Interviewer: What is the target, and where does the binder sit?

Designer: It is a bacterial protein containing an RNA polymerase sigma factor 70 region 4 type 2 domain. The site spans several helices and mixes hydrophobic patches with charged side chains. Our starting design is a three-helix minibinder of 79 residues.

Interviewer: The target sequence is: MLARVRRVIEEELTDRQRQALVLLGLQDMPMEDAARKLKTNRNALYKLLHDARLRLRTRLALEDISPHEVLAMFEQK

The starting binder is: MNNLTPKQERYVVDLMFAEGLDEEKIFDKIDKLREKVNKLEKEGKEKEVKKTQDEIDKLYKKIFKELRKKAKKYLKKIN

The predicted pose of the binder on its target:
């Protein structure tokens, strides 16, 4: 279970999407500044985040992994 | 969220992404606002585009704020 979930996340998140999450999520960077740093625009950044979320949800459903099971994995050591 | 090792950073990023999977209501709002932006752009209404984008940005800021709170909780457990 843990290795499958980690593999799914690794396969569905691109490096660009991970960079966006670091800037926006961890660093709390304003959207305009994050878009500029990633050499894109606000609309493209919204699409990047949307597409990443949608792909992950679809892939987990195909693997019969619920969001609850994913979160339970992160709570264990 | 400063001073994370690369391993901790990847863990937190993956956790934040996974936690966002259950936020259907707020993401539905974002999707509707994105459709509105597309319409307003086609109509050339640049001021209204900007206002609507600011609304989207506020919703994402709320999402990431909550995700950072949860991530700090989990980081505390692994320390």
């Amino acid at each position: 279970m843990l290795a499958r979930v980690r593999r799914v996340i690794e396969e569905e998140l691109t490096d660009r999407q991970r960079q966006a999450l670091v800037l926006l999520g961890l660093q709390d960077m304003p959207m305009e500044d994050a878009a500029r740093k990633l050499k894109t625009n606000r609309n493209a950044l919204y699409k990047l985040l949307h597409d990443a979320r949608l792909r992950l949800r679809t892939r987990l459903a195909l693997e019969d992994i619920s969001p609850h099971e994913v979160l339970a994995m992160f709570e264990q050591k | 969220m400063n001073n994370l090792t690369p391993k901790q950073e990847r863990y937190v990023v993956d956790l934040m992404f996974a936690e966002g999977l259950d936020e259907e209501k707020i993401f539905d709002k974002i999707d509707k606002l994105r459709e509105k932006v597309n319409k307003l752009e086609k109509e050339g209404k640049e001021k209204e585009v900007k206002k609507t984008q600011d609304e989207i940005d506020k919703l994402y800021k709320k999402i990431f704020k909550e995700l950072r709170k949860k991530a700090k909780k989990y980081l505390k457990k692994i320390n």

How should we read the results?

Designer: However plausible, all structures and binding effects here are computed, not measured. Each trial is compared with the working design, the best one so far.

Interviewer: Trial 1 is M16F/V37E/Y74E. Binder M16 rests on target G25, V37 grazes target N43, and Y74 lies against target E75. What happens?

Designer: It is far less likely to bind, by the model, and has no reliable pose. Phenylalanine may crowd target G25, or the glutamate at 74 may repel target E75, but neither effect is isolated.

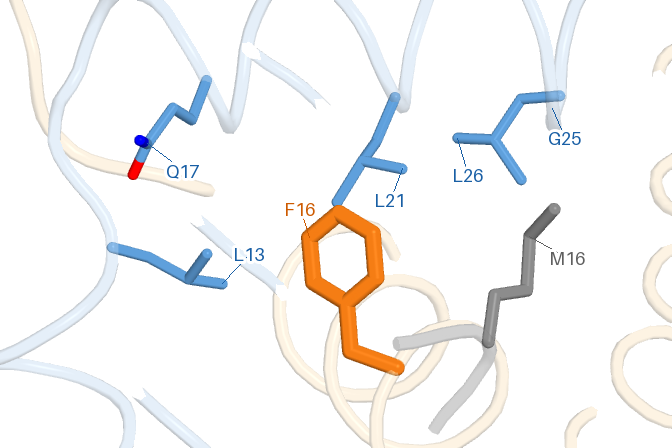
M16F laid onto the earlier pose near target L21, G25 and L26, with the old side chain gray, the new one orange and target residues blue. In every panel, a dashed line is a polar contact in that particular model; some don't hold up in repeat predictions, and the text doesn't count them.

Interviewer: Trial 2 is Y74K alone, replacing that tyrosine beside target E75. How does it rank?

Designer: Lower. The lysine forms a salt bridge with target E75, and the pose shifts. Charge pairing apparently does not make up for the aromatic ring.

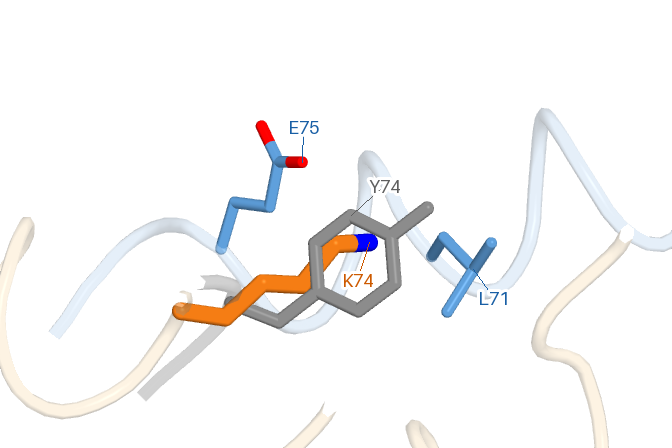
Y74K near target L71 and E75, with the old binder laid onto the new pose.

Interviewer: Trial 3 is F17M/E19K/F64H. Binder F17 contacts target A52, R53 and L56, E19 meets target L71, and F64 covers target L24 and G25.

Designer: This is predicted to be very damaging, and no convincing complex emerges. Losing the phenylalanines from largely hydrophobic patches is a plausible cause, though the charge reversal could contribute.

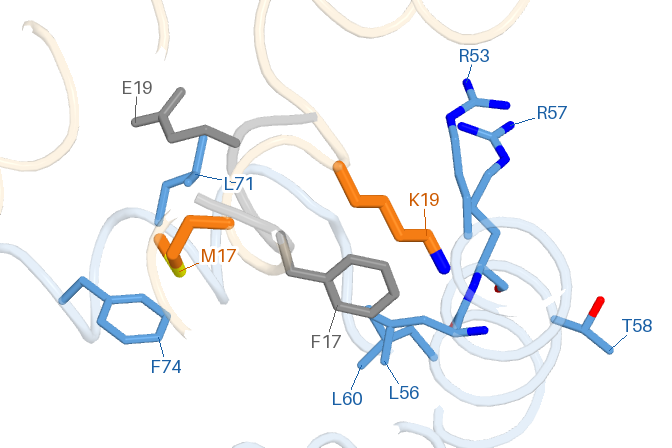
F17M/E19K laid onto the earlier pose near target R53, L56 and L71.

Interviewer: What about trial 4, L21E/D31P/Q53D? Binder L21 leans on target R57, D31 hydrogen bonds to target H50, and Q53 touches target R42 while hydrogen bonding to N43 and, through backbone, Y46.

Designer: We expect a weaker binder. The glutamate has no stable partner, the proline only brushes target H50, and the aspartate hardly reaches target N43. Those losses may explain it, and proline may also disturb the second helix.

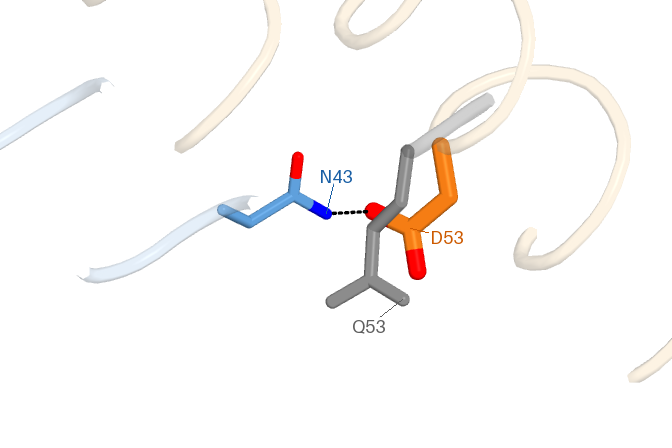
Q53D near target N43, with the old binder laid onto the new pose.

Interviewer: Trial 5, F27Y, adds a hydroxyl to a ring resting on target R53. What follows?

Designer: The design ranks lower. The tyrosine contacts and hydrogen bonds to target H50 in a shifted pose, perhaps at the expense of better packing against target R53.

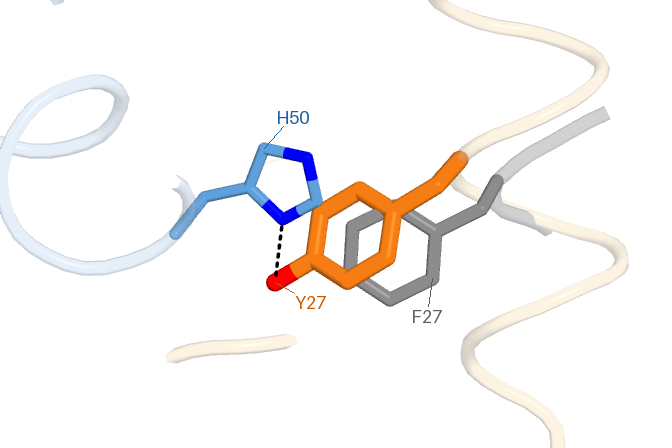
F27Y near target H50, with the old binder laid onto the new pose.

Interviewer: Trial 6, E19R, reverses a charge next to target L71. Does that matter?

Designer: It is predicted to be tolerated, with about the same rank, and is not kept. Arginine still touches target L71, suggesting that this contact depends on the side chain's carbon stem more than its charge.

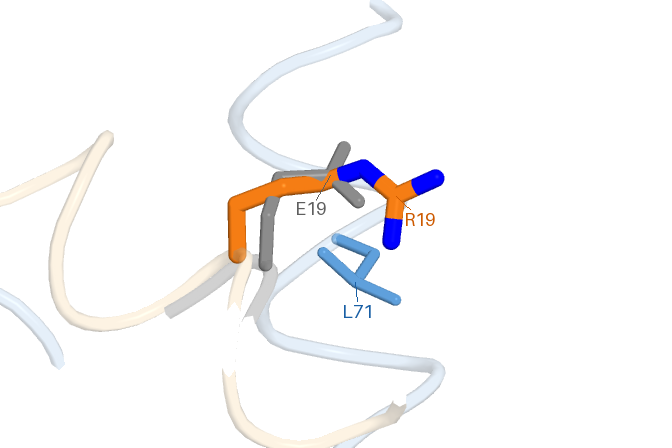
E19R beside target L71.

Interviewer: Trial 7 is E19D/E41Y/R68M. Binder E19 meets target L71, and E41 hydrogen bonds to target N43. Binder R68 lies along target G25, L26 and D28, bonding to the G25 backbone and pairing with the D28 charge.

Designer: Binding becomes less likely, by the model. The pose shifts, the tyrosine has no lasting contact, and the methionine merely skims target L24. New salt bridges, from binder D19 to target R57 and binder K72 to target D28, seem not to offset the lost polar contacts.

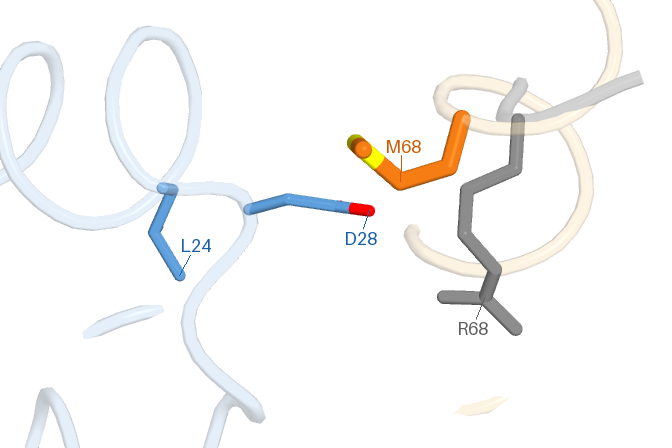
R68M near target L24 and D28, with the old binder laid onto the new pose.

Interviewer: Trial 8 is D57L. This aspartate sits against target M31 and Y46, with a hydrogen bond to Y46 and a salt bridge to target R42.

Designer: It ranks far lower, with no trustworthy pose. Leucine can supply neither polar interaction, which is the likely reason a single substitution costs so much.

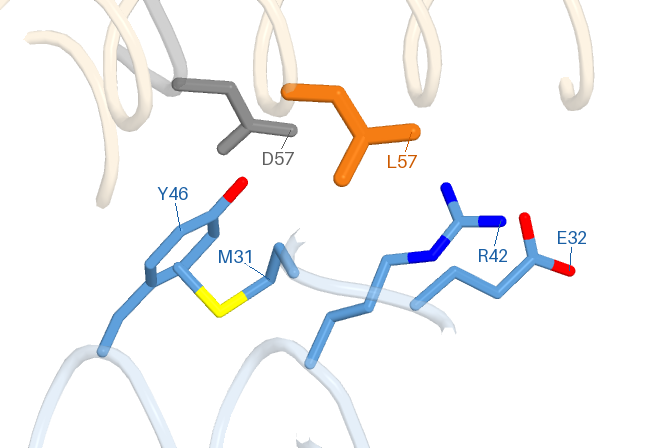
D57L among target M31, E32, R42 and Y46.

Interviewer: Trial 9 is D14N/L15F/D22E. Binder D14 touches target I9 and forms a salt bridge with R18, L15 meets target F74, and D22 has no regular partner.

Designer: The combination is predicted to be advantageous and becomes the working design. The asparagine stays against target I9 and hydrogen bonds to both E10 and R18. The phenylalanine meets target F74, and the glutamate reaches target L71. An amide both donates and accepts hydrogen bonds, which may suit a spot between opposite charges. Ring packing and longer reach could also help, so the credit cannot be divided.

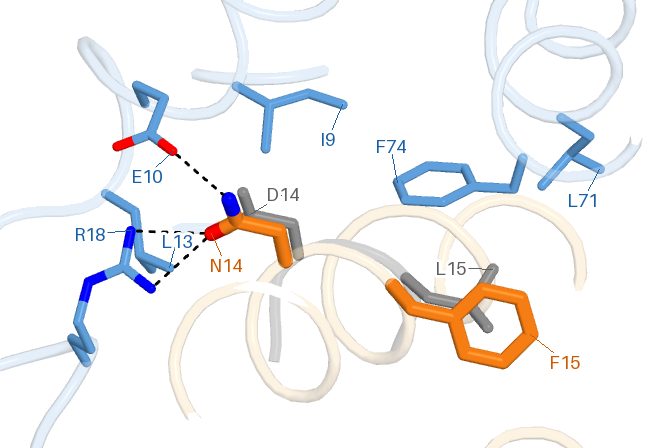
D14N/L15F near target I9, E10, R18 and F74.

Interviewer: Trial 10 is V13R/E24P/R68I. Binder V13 nestles against target R18, L21 and L26, while E24 grazes target R53 and R57. Binder R68 bonds to the backbone of target L24 and G25 and pairs with D28.

Designer: This is expected to be a weaker binder. The new arginine sits near target R18, probably repelling it, and binder N14 loses its hydrogen bond there. The proline just brushes target R53. The isoleucine touches target G25 and L26 but cannot reproduce arginine's polar bonds.

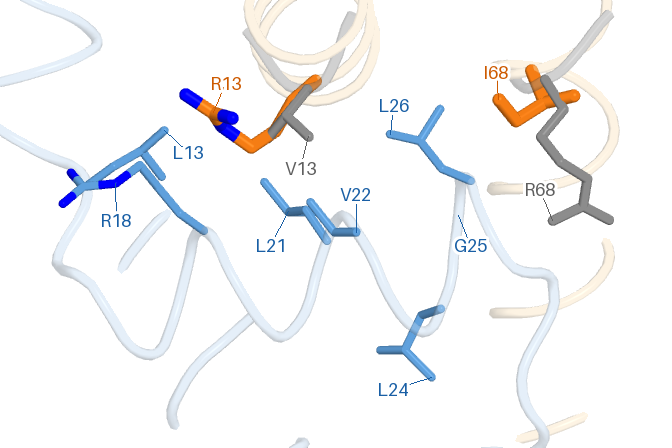
V13R/R68I near target R18, L21, G25 and L26.

Interviewer: Trial 11 is Y11F, where the tyrosine only grazes target F74. How does it fare?

Designer: It ranks higher and is carried into the working design. The ring now lies against target F74, so removing the hydroxyl may let it settle on that hydrophobic surface. Other contacts rearrange too, and binder M1 gains a backbone hydrogen bond with target L26.

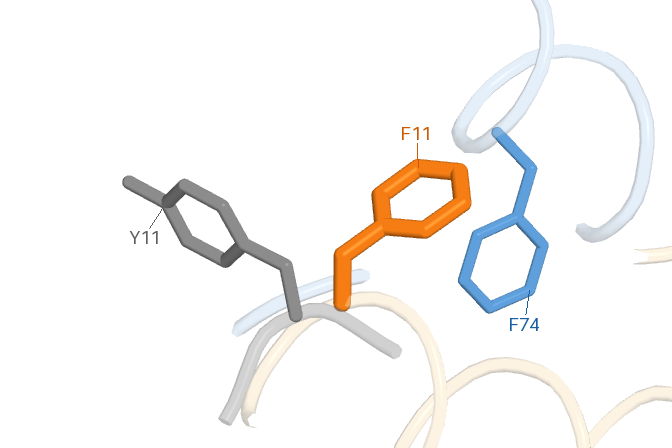
Y11F beside target F74.

Interviewer: Trial 12 is A18M/G20F/K50E. Binder A18 touches target I9 and F74, G20 has no stable contact, and K50 is near the like charge of target R42.

Designer: By the model, it is much less likely to bind. The methionine extends to target residues including L56, L60 and V70, and the phenylalanine meets target L21 and R53. However, binder M1 and N14 lose their hydrogen bonds to target L26 and E10, so the added bulk may disturb the fit. The glutamate just finds another like charge, target E32.

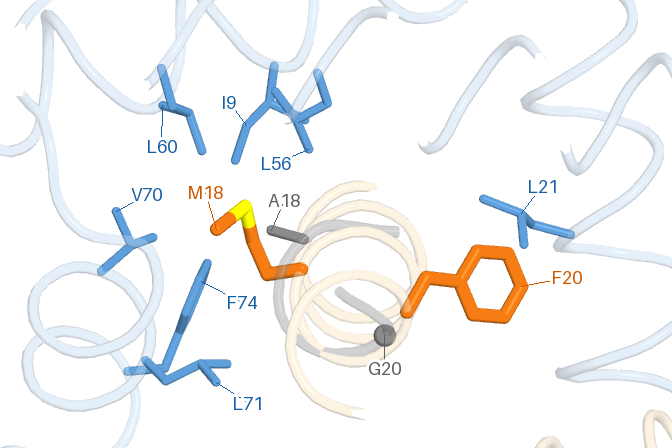
A18M/G20F near target I9, L21, L56, L60 and V70.

Interviewer: Trial 13 is G20F by itself, at that glycine without a partner. What is the result?

Designer: A lower rank. The phenylalanine again contacts target L21 and R53, with a backbone hydrogen bond to R53. Meanwhile binder A18 loses target I9, and binder L21 loses target R53. The ring seems to gain its contacts by displacing those of its neighbours.

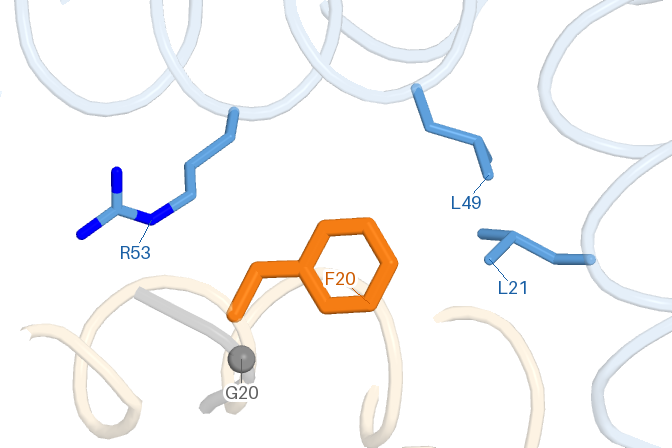
G20F near target L21, L49 and R53.

Interviewer: Trial 14 is N2K/A18M/G20F. Of these binder residues, only A18 has steady contacts, with target I9 and F74.

Designer: A much weaker binder is expected. The lysine stays unengaged, the bulky residues both reach the target, and binder N14 again loses its bond to target E10. Both combinations containing A18M fare worse than G20F alone, which suggests crowding at position 18, although A18M is not tried by itself.

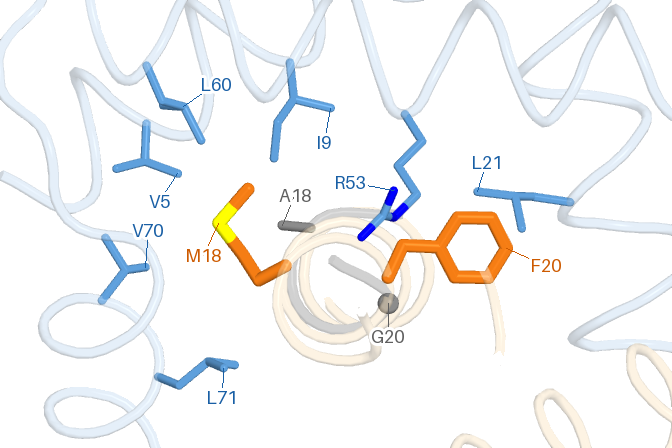
A18M/G20F near target I9, L21, R53, L60 and L71.

Interviewer: Trial 15 is E9L/D54L/D57S. Binder E9 rests on target L26, and both aspartates form salt bridges with target R42. Binder D57 also contacts target M31 and Y46.

Designer: The set is predicted to be severely damaging. The pose shifts, with binder L9 meeting target L2 and R6, and binder L54 left without a partner. The serine keeps the contact with target M31 and the hydrogen bond to Y46, but the salt bridges are gone. Together with D57L, this suggests that negative charge matters here.

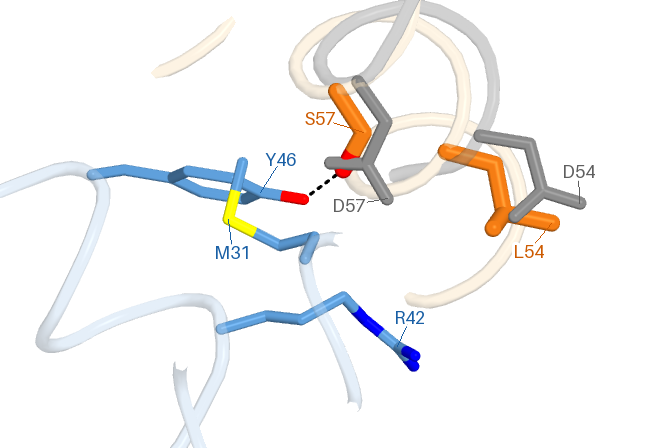
D54L/D57S near target M31, R42 and Y46.

Interviewer: Trial 16 is V12T/Y60A/F64R. Binder V12 touches target L26, Y60 lies on target M31 and L49, and F64 covers target L21, L24 and G25.

Designer: It ranks far lower, and the model cannot place it reliably. Each substitution removes hydrophobic surface or adds polarity against a nonpolar patch, so any of them could contribute.

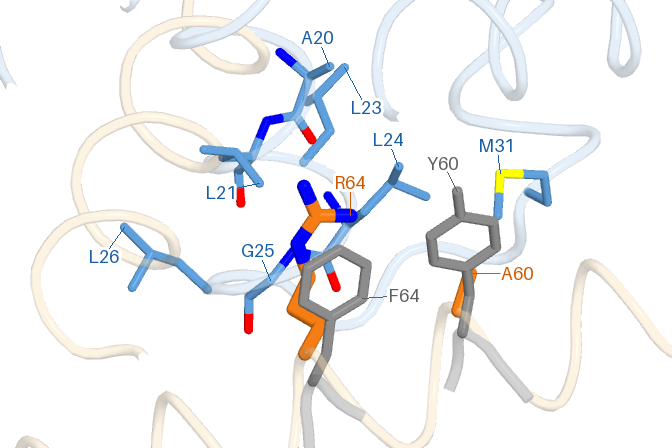
Y60A/F64R laid onto the earlier pose near target L21, L24, G25 and M31.

Interviewer: Trial 17 is N38Q, at a position with no consistent target contact. What does it do?

Designer: The rank is essentially unchanged, and the working design stays. Glutamine finds no partner either, which probably explains the indifference.

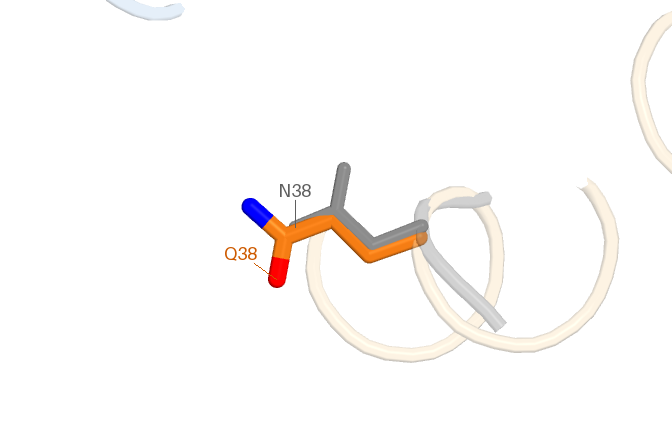
N38Q, with no target residue close enough to be drawn.

Interviewer: Which design is best overall?

Designer: The one carrying Y11F/D14N/L15F/D22E. It ranks far higher than the start, and its interface is predicted with confidence. Its sequence is: MNNLTPKQERFVVNFMFAEGLEEEKIFDKIDKLREKVNKLEKEGKEKEVKKTQDEIDKLYKKIFKELRKKAKKYLKKIN

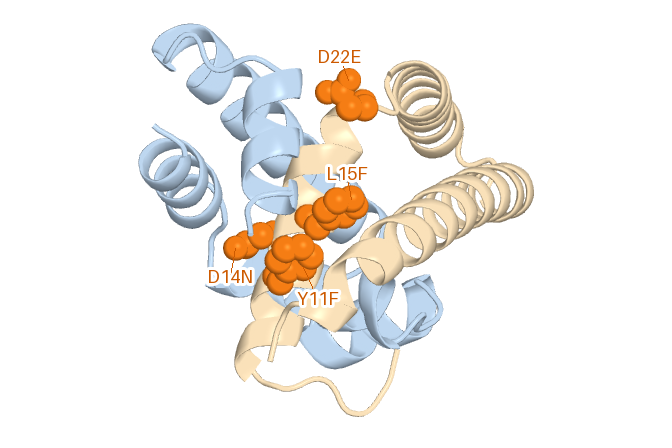
The final complex, with the target pale blue, the binder pale orange and the side chains of Y11F/D14N/L15F/D22E as orange spheres.

Interviewer: So what does this target want from a binder?

Designer: The predictions favor a largely hydrophobic face on the first helix, with binder F11 and F15 against target F74, V13 against target L21 and L26, and F17 against target A52 and L56. Binder N14 supplies an amide between target E10 and R18. Among the retained substitutions, only Y11F shows its benefit alone.

Elsewhere they favor phenylalanine at binder position 27, tyrosine at 74, and especially aspartate at 57, facing target R42 and Y46. Combined trials also support keeping binder Y60 and F64 on their hydrophobic patches, and binder R68 beside target G25 and D28.

They disfavor bulk at binder position 20, particularly alongside a larger residue at 18, and probably positive charge at 13. They also caution against gaining a new contact at the cost of the fit around it.